# Reading the interface of a minibinder against a response regulator receiver protein

The starting design was a helical minibinder of 74 residues, modelled against a response regulator receiver protein from Pedobacter. The target sequence may represent a single domain of that protein.

Target: MQVIEILIVGTNKPILATIERLINKEGQWVATLSYSVKEATSICLEKDFGLLLIGAGLGEDEEVALKQQIAILRPKLPVVKHYGGGSGLLFAEIYQALATS

Starting design: PSEEERERVLRRVREYARRQGVPRERVEEVFSRLTEEDLDFMVEMMAQAGEEEFLRHYVKMIPVYFKYKPLLHQ

Modelled complex:
Amino acid sequence: MQVIEILIVGTNKPILATIERLINKEGQWVATLSYSVKEATSICLEKDFGLLLIGAGLGEDEEVALKQQIAILRPKLPVVKHYGGGSGLLFAEIYQALATS
Amino acid sequence: PSEEERERVLRRVREYARRQGVPRERVEEVFSRLTEEDLDFMVEMMAQAGEEEFLRHYVKMIPVYFKYKPLLHQ
């Protein structure tokens, strides 16, 4: 069984911690947190991820920059934004992103 | 977030879902799984993303929740 690593990017640390906790409970996934576009792109240079998940706190310009940089570095890595709504919606977002990548 | 803010976000999701043709029973099932932490998170995300964008994405994900429900363990 392969565990899929999910990179979470944002500046709202309490929200990111909640997302991390929910993902890590699922055994099949493991979360890595990052708190800036620069940190996230640095991590993506070193390691493969199955999904990049945008959490709270990035500005619109930061989200655009992140998507552009990831498209160059890891063109097959899906990038989605989580808007909240509980663990069920979070997991559905992850399943859908992984199925369409 | 205040109790009024929590009640408002739920009301707005219900209203938007109804307009999009999402059955109320499905909306209420998704809501039944929410904790107070989840509601506070929703209020924050609505504030950050703007109400229209938040509602559109949340309601779009309700059918997706039911598509993947057999795989959900919680």

The binder leaned mainly on its third and fourth helices. On helix 3, Phe41 lay against target Ile15, Ile19, His82 and Gly84, while Glu37 paired with target Arg21. Both helices gathered around target Tyr83 and the glycine-rich loop after it. Helix 4 then followed the target helix that includes Leu89, Ala92 and Tyr95.

Every structure and every statement about binding here came from prediction, and none from measurement. Each mutant was built on and compared with the baseline, meaning the best design up to that point.

## 1. Glu37Gly/Met45Gln

Glu37Gly/Met45Gln was predicted to be tolerated, and the starting design remained the baseline. Glycine gave up the salt bridge to target Arg21 and a hydrogen bond to target Thr18, while Gln45 kept target Tyr83 but left Ala56. Those polar bonds seemed dispensable, perhaps because water competes well for such partners.

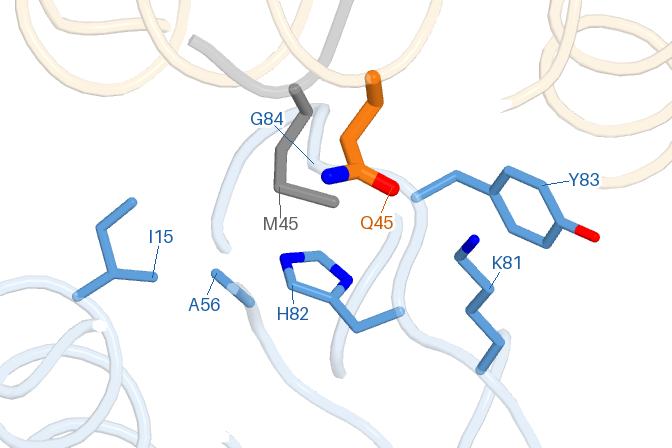
Met45Gln near target Ala56 and Tyr83, with the old side chain in gray, the new one in orange and target residues in blue. Dashes in these pictures mark polar contacts in a single prediction; only those that persist from model to model count as bonds in the text.

## 2. Lys60Arg/Val64Leu

Predicted affinity was lower for Lys60Arg/Val64Leu. Neither residue at binder position 60 engaged the target consistently. Val64 had touched target Ala92 and Gln96, whereas leucine reached only Gln96, and binder Met61 also lost Ala92. The longer side chain may have fitted poorly between the helices.

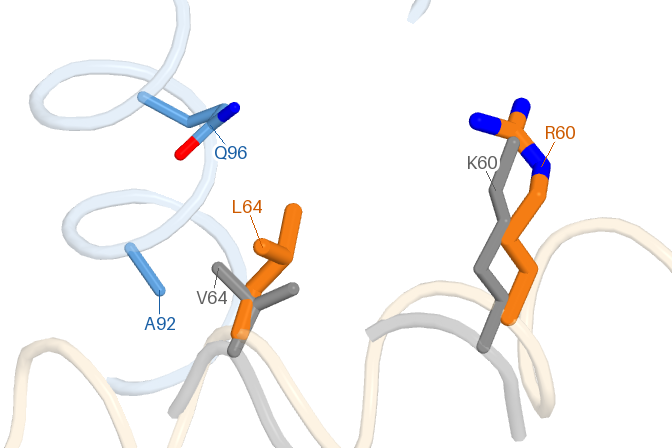
Val64Leu and Lys60Arg, with target Ala92 and Gln96.

## 3. Val64Asn/His73Lys

Val64Asn/His73Lys was predicted to be severely damaging. Asn64 only grazed target Ala92 and Gln96, although Lys73 made fuller contact with target Glu26 than histidine had. Replacing a snug nonpolar group with an amide that prefers water was the likelier cost.

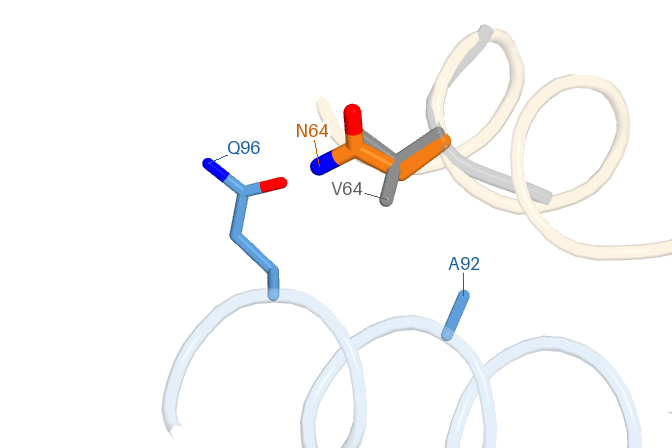
Val64Asn opposite target Ala92 and Gln96.

## 4. Gln48Met/His57Met

With Gln48Met/His57Met, predicted affinity fell. The methionines preserved packing against target Ala56 and Tyr83, respectively, but position 48 lost its hydrogen bond to the backbone of target Gly57. Exposed loop backbone offers polar partners that methionine serves poorly, which may explain part of the decline.

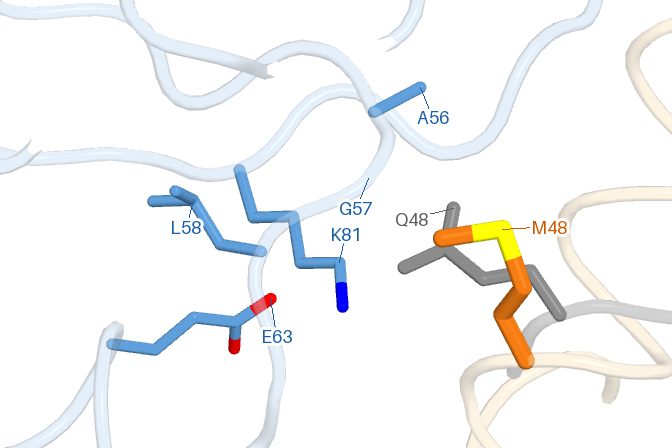
Gln48Met beside target Ala56, Gly57 and Lys81.

## 5. Met45Asp/Glu53Met

Met45Asp/Glu53Met left predicted affinity about level and was not kept. Asp45 traded contact with target Ala56 for a hydrogen bond to the backbone of target Gly84. Met53 lost the glutamate's hydrogen bond to target Tyr83 and scarcely met the ring. Gain and loss may have cancelled, or both may have been small.

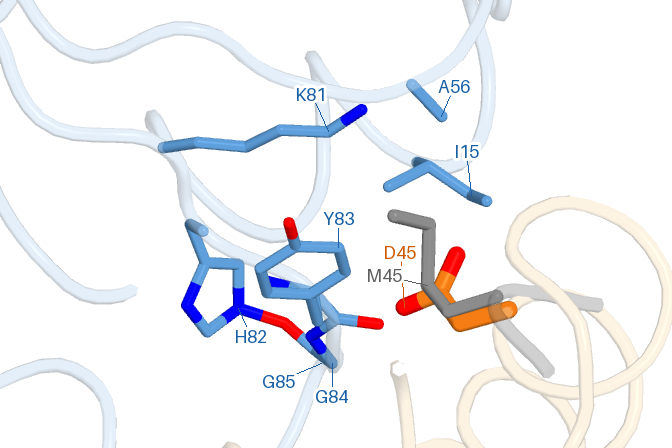
Met45Asp among target Ala56, Tyr83 and Gly84.

## 6. Arg33His/Tyr68Phe

The Arg33His/Tyr68Phe mutant had lower predicted affinity. Binder position 33 had no lasting target contact before or after. Phe68 stayed on target Tyr95 and Gln96 but lost Ala92, as did binder Met61, and binder Gln48 lost its bond to target Gly57. Such scattered losses suggested a small shift in how the binder sat.

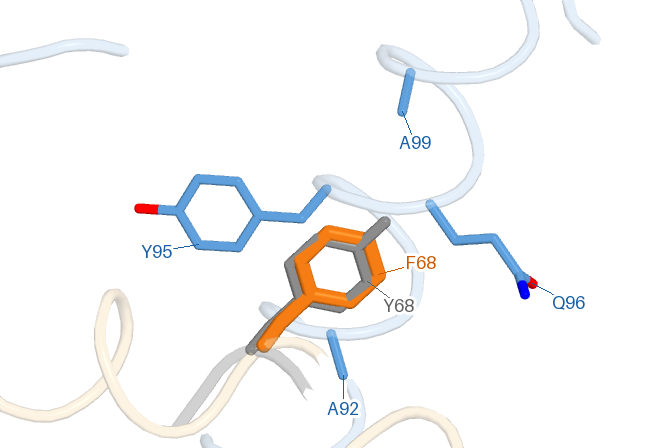
Tyr68Phe with target Ala92, Tyr95 and Gln96.

## 7. Asp38Pro/His57Phe

Asp38Pro/His57Phe was predicted to be damaging. The new residues still met target Gly86 and Tyr83, respectively, and only binder Ala49 slipped off Tyr83, so the contacts explained little. Proline, which lacks a backbone amide hydrogen, may have strained helix 3, or the polarity of histidine may have been missed.

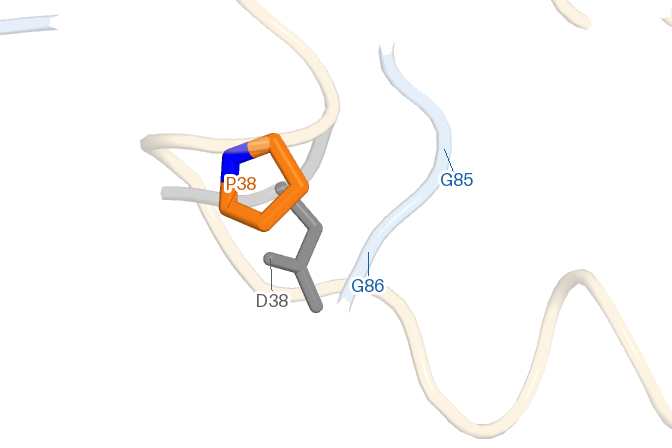
Asp38Pro next to target Gly85 and Gly86.

## 8. Glu37Phe/Gln48Phe

Predicted affinity was far lower with Glu37Phe/Gln48Phe. The binder could not be placed reliably, leaving no new contacts to inspect. Phenylalanine could reproduce neither the polar bonds of Glu37 to target Thr18 and Arg21 nor that of Gln48 to target Gly57. Since mutant 1 had tolerated losing Glu37, added bulk or the change at position 48 was more suspect.

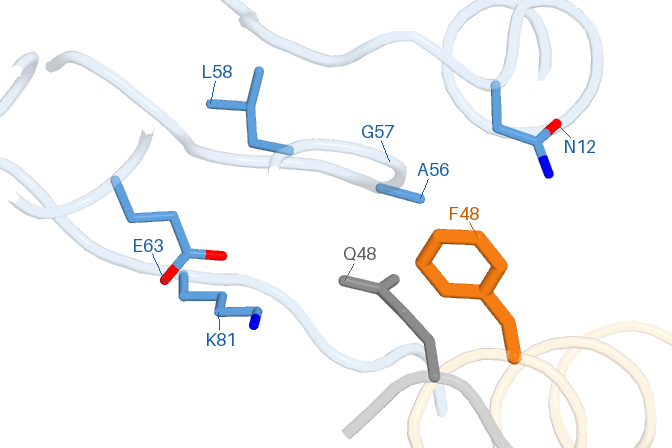
Gln48Phe, with target Asn12, Ala56, Gly57 and Lys81.

## 9. Glu53Arg/Leu72Ile

Predicted affinity was higher with Glu53Arg/Leu72Ile, which became the baseline. Position 53 left target Tyr83 and formed a salt bridge with target Glu60. Ile72 retained the leucine's contacts with target Phe91 and Tyr95 and added Gly88 and Ala92. Small residues leave a hollow on a helix surface, and isoleucine's branching may have suited it, though either substitution could have supplied the gain.

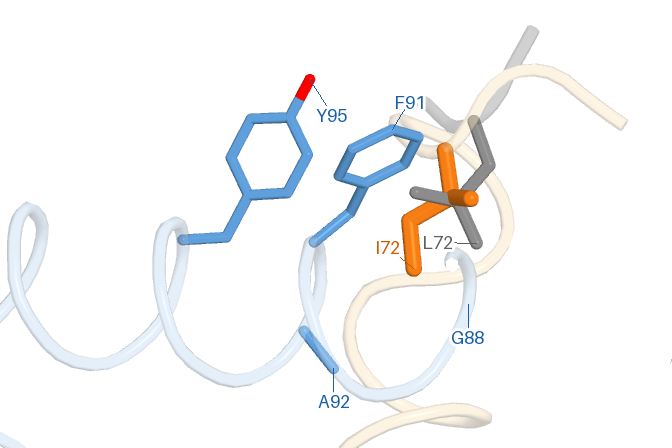
Leu72Ile against target Gly88, Phe91, Ala92 and Tyr95.

## 10. Asp38Glu/Met42Arg

Asp38Glu/Met42Arg sharply lowered predicted affinity. Glu38 stayed on target Gly86 and gained a hydrogen bond to the backbone of Ser87. Met42 had rested on target Gly85, but arginine merely brushed Gly84. Exchanging nonpolar cover of the glycine loop for a charge plausibly outweighed the added bond.

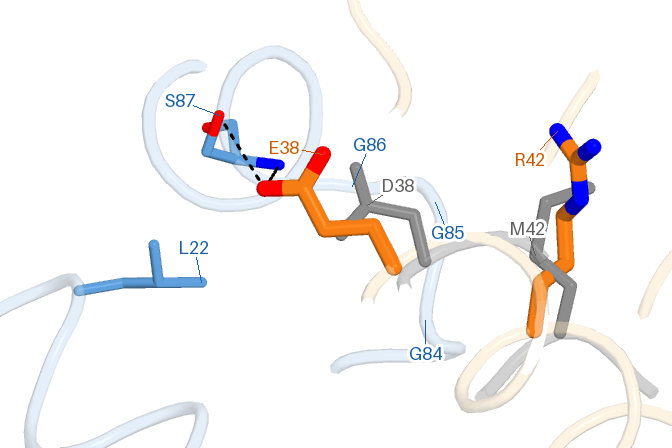
Asp38Glu and Met42Arg along target Gly84 to Ser87.

## 11. Arg53Asn/His57Ile

Arg53Asn/His57Ile was predicted to be highly damaging. Asn53 lost the salt bridge to target Glu60 and found no replacement. In this baseline, binder His57 both touched target Tyr83 and hydrogen-bonded to target Glu93, and isoleucine preserved only the packing. The polar links disappeared together, so their costs could not be separated.

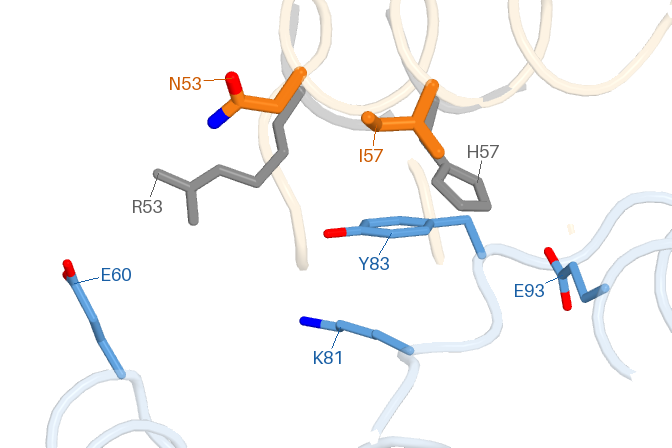
His57Ile and Arg53Asn near target Glu60, Tyr83 and Glu93.

## 12. Arg53Met/Tyr58Ser

Arg53Met/Tyr58Ser was predicted to be tolerated, leaving the baseline unchanged. Met53 exchanged the bridge to target Glu60 for packing against target Tyr83, while Ser58 largely withdrew from target Gly85 and Leu89. New bonds from binder Asp38 to target Ser87 and from binder Glu37 to target Lys25 may have compensated. The Glu60 bridge did not appear essential.

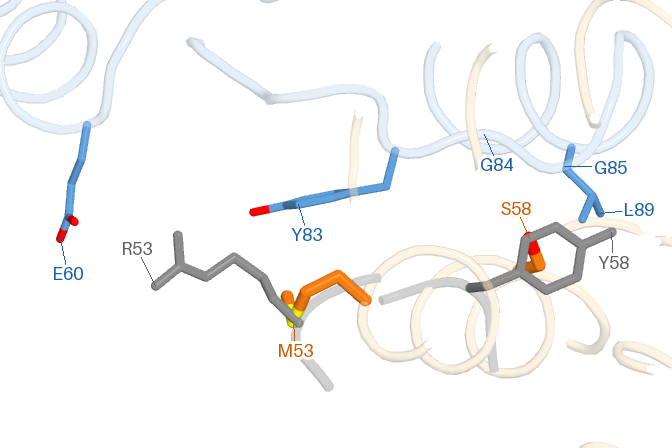
Tyr58Ser and Arg53Met, with target Glu60, Tyr83, Gly85 and Leu89.

## 13. Val30Thr/His57Leu

For Val30Thr/His57Leu, predicted affinity was much lower. Thr30 lost the valine's contact with target Leu89, and Leu57 kept target Tyr83 without bonding to Glu93. Methionine, phenylalanine, isoleucine and leucine at binder position 57 had now all accompanied a decline. This implied a preference for histidine's compact polar ring, although none was tested alone.

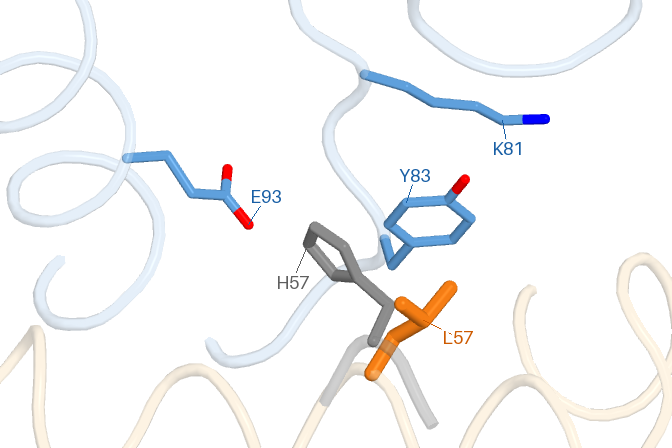
His57Leu beside target Lys81, Tyr83 and Glu93.

## 14. Val64Asn/Tyr68Ile

Val64Asn/Tyr68Ile was predicted to do severe damage, and no trustworthy arrangement of the complex emerged. In the baseline, Val64 and Tyr68 together covered target Ala92, Tyr95 and Gln96. The result echoed mutant 3, which also carried Asn64, though removing the aromatic ring may have contributed.

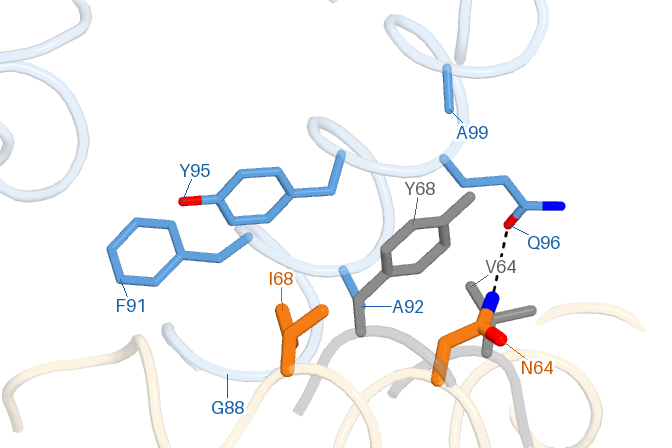
Tyr68Ile and Val64Asn, with target Ala92, Tyr95 and Gln96.

## 15. Arg53Leu/Ile72Met

A large drop in predicted affinity followed Arg53Leu/Ile72Met. Leu53 lost target Glu60 and made no stable contact, while Met72 held target Phe91, Ala92 and Tyr95 but lost Gly88. Because mutant 12 had tolerated removing Arg53, a poorer fit at position 72 was a reasonable inference. However, Met53 had packed against target Tyr83 and Leu53 did not, so both sites could have mattered.

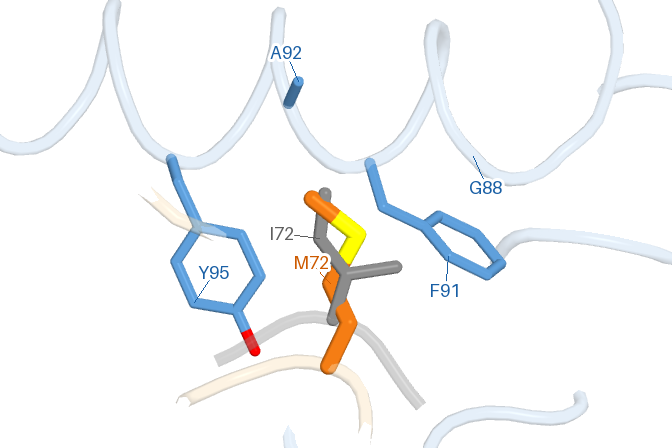
Ile72Met facing target Gly88, Phe91, Ala92 and Tyr95.

## 16. Glu44Phe/Tyr58Phe

Glu44Phe/Tyr58Phe was predicted to be advantageous, and both substitutions were carried forward. Phe44 kept the glutamate's contact with target Ile15 and also reached Ala56, a nonpolar surface probably better suited to a ring than a carboxylate. Phe58 covered target Gly85 and Leu89 as tyrosine had, with no hydroxyl to accommodate. Binder Arg33 also gained a hydrogen bond to target Ser87.

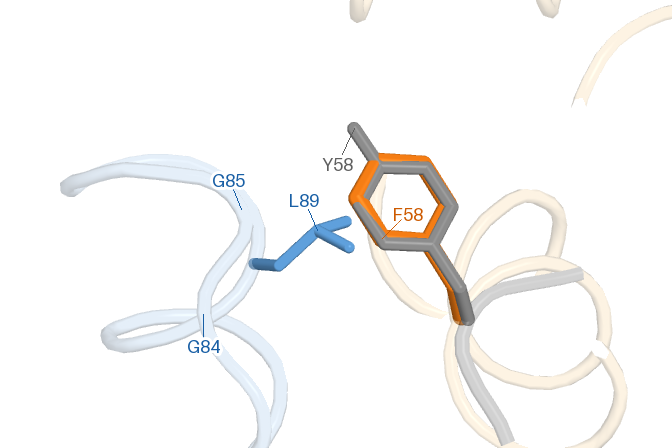
Tyr58Phe near target Gly84, Gly85 and Leu89.

## 17. Val13Ile/Gln48Glu

Val13Ile/Gln48Glu raised predicted affinity and became the baseline. Binder position 13, in helix 1, engaged the target in neither form. Glu48 preserved the hydrogen bond to the backbone of target Gly57, packed against Ala56 and added a salt bridge to target Lys81. Adding a complementary charge with little change in shape was the likeliest benefit. Meanwhile, binder Arg53 switched from target Glu60 to a hydrogen bond with Tyr83.

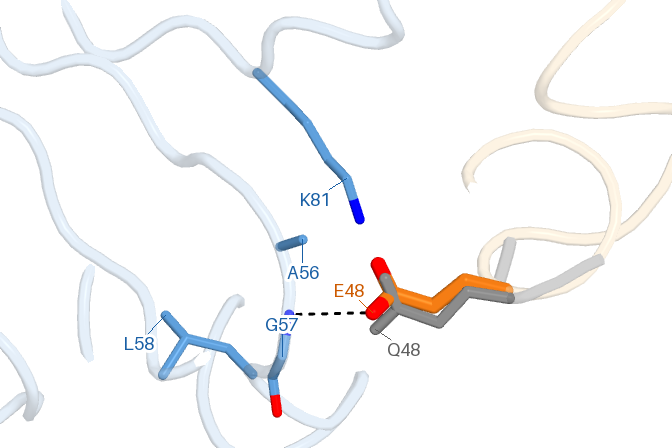
Gln48Glu with target Ala56, Gly57 and Lys81.

## 18. Leu34Tyr/Tyr65Trp

Leu34Tyr/Tyr65Trp gave far lower predicted affinity. Tyr34 added a backbone hydrogen bond at target Gly85 and reached Gly86, and Trp65 extended from target Gly88 to Leu89. Elsewhere, binder Met42 lost target Gly84, binder Phe44 lost target Ile15, and binder Glu48 lost its bridge to target Lys81. The larger rings may have won local contacts by displacing helix 3.

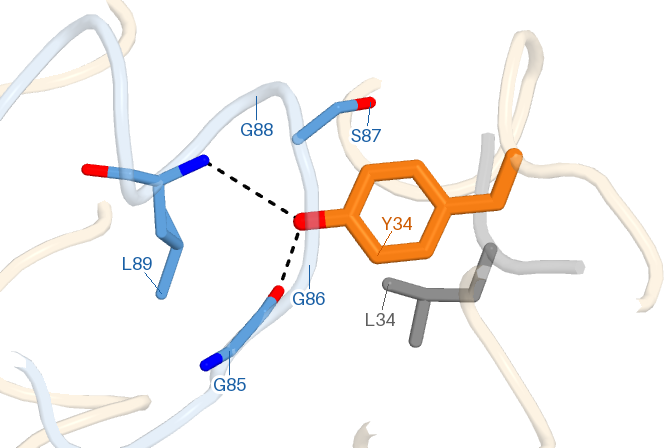
Leu34Tyr alongside target Gly85 to Leu89.

## 19. Asp38Leu/Phe41Asn

Asp38Leu/Phe41Asn was predicted to be damaging. Leu38 touched target Gly86 as aspartate had. Phe41 had spanned target Ile15, Thr18, Ile19, His82 and Gly84, whereas asparagine reached only Ile15, and the bridge from binder Glu48 to target Lys81 also vanished. A small amide probably left this largely nonpolar site underfilled.

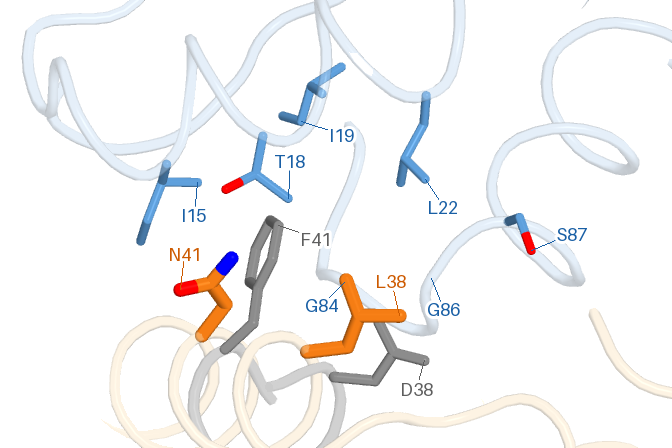
Phe41Asn and Asp38Leu near target Ile15, Thr18, Ile19 and Gly86.

## The resulting design and what the target favored

The best design was mutant 17, with predicted affinity far higher than at the start and a confidently modelled interface. It carried Val13Ile/Glu44Phe/Gln48Glu/Glu53Arg/Tyr58Phe/Leu72Ile.

Final design: PSEEERERVLRRIREYARRQGVPRERVEEVFSRLTEEDLDFMVFMMAEAGEERFLRHFVKMIPVYFKYKPLIHQ

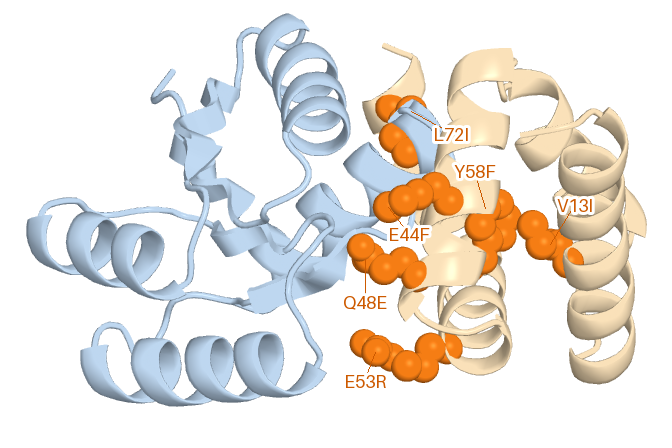
The whole final complex, with the target in pale blue, the binder in pale orange and side chains that differ from the start as orange spheres.

Because substitutions came in pairs, the preferences at single positions remained inferences. On binder helix 3, the predictions favored aromatic rings at 41 and 44 around target Ile15, methionine at 42 over the glycine loop, and glutamate at 48 to engage target Gly57 and Lys81.

On helix 4, they favored histidine at 57 between target Tyr83 and Glu93, followed by closely fitted hydrophobic side chains: Phe58 and Met61 at target Leu89, compact Val64 at target Ala92, Tyr68 at target Tyr95, and Ile72 reaching target Gly88. Binder Arg53 ended up bonded to target Glu63 and Tyr83, despite the like charge of target Lys81 nearby. That position, like 37, 45 and 58, accepted some variation.

The predictions disfavored nonpolar replacements for binder His57 or at 48, polar replacements at 41, 42 and 64, a longer side chain at 64, and larger rings at 34 and 65 together. Overall, they rewarded side chains that matched the local shape and charge while leaving both helices seated.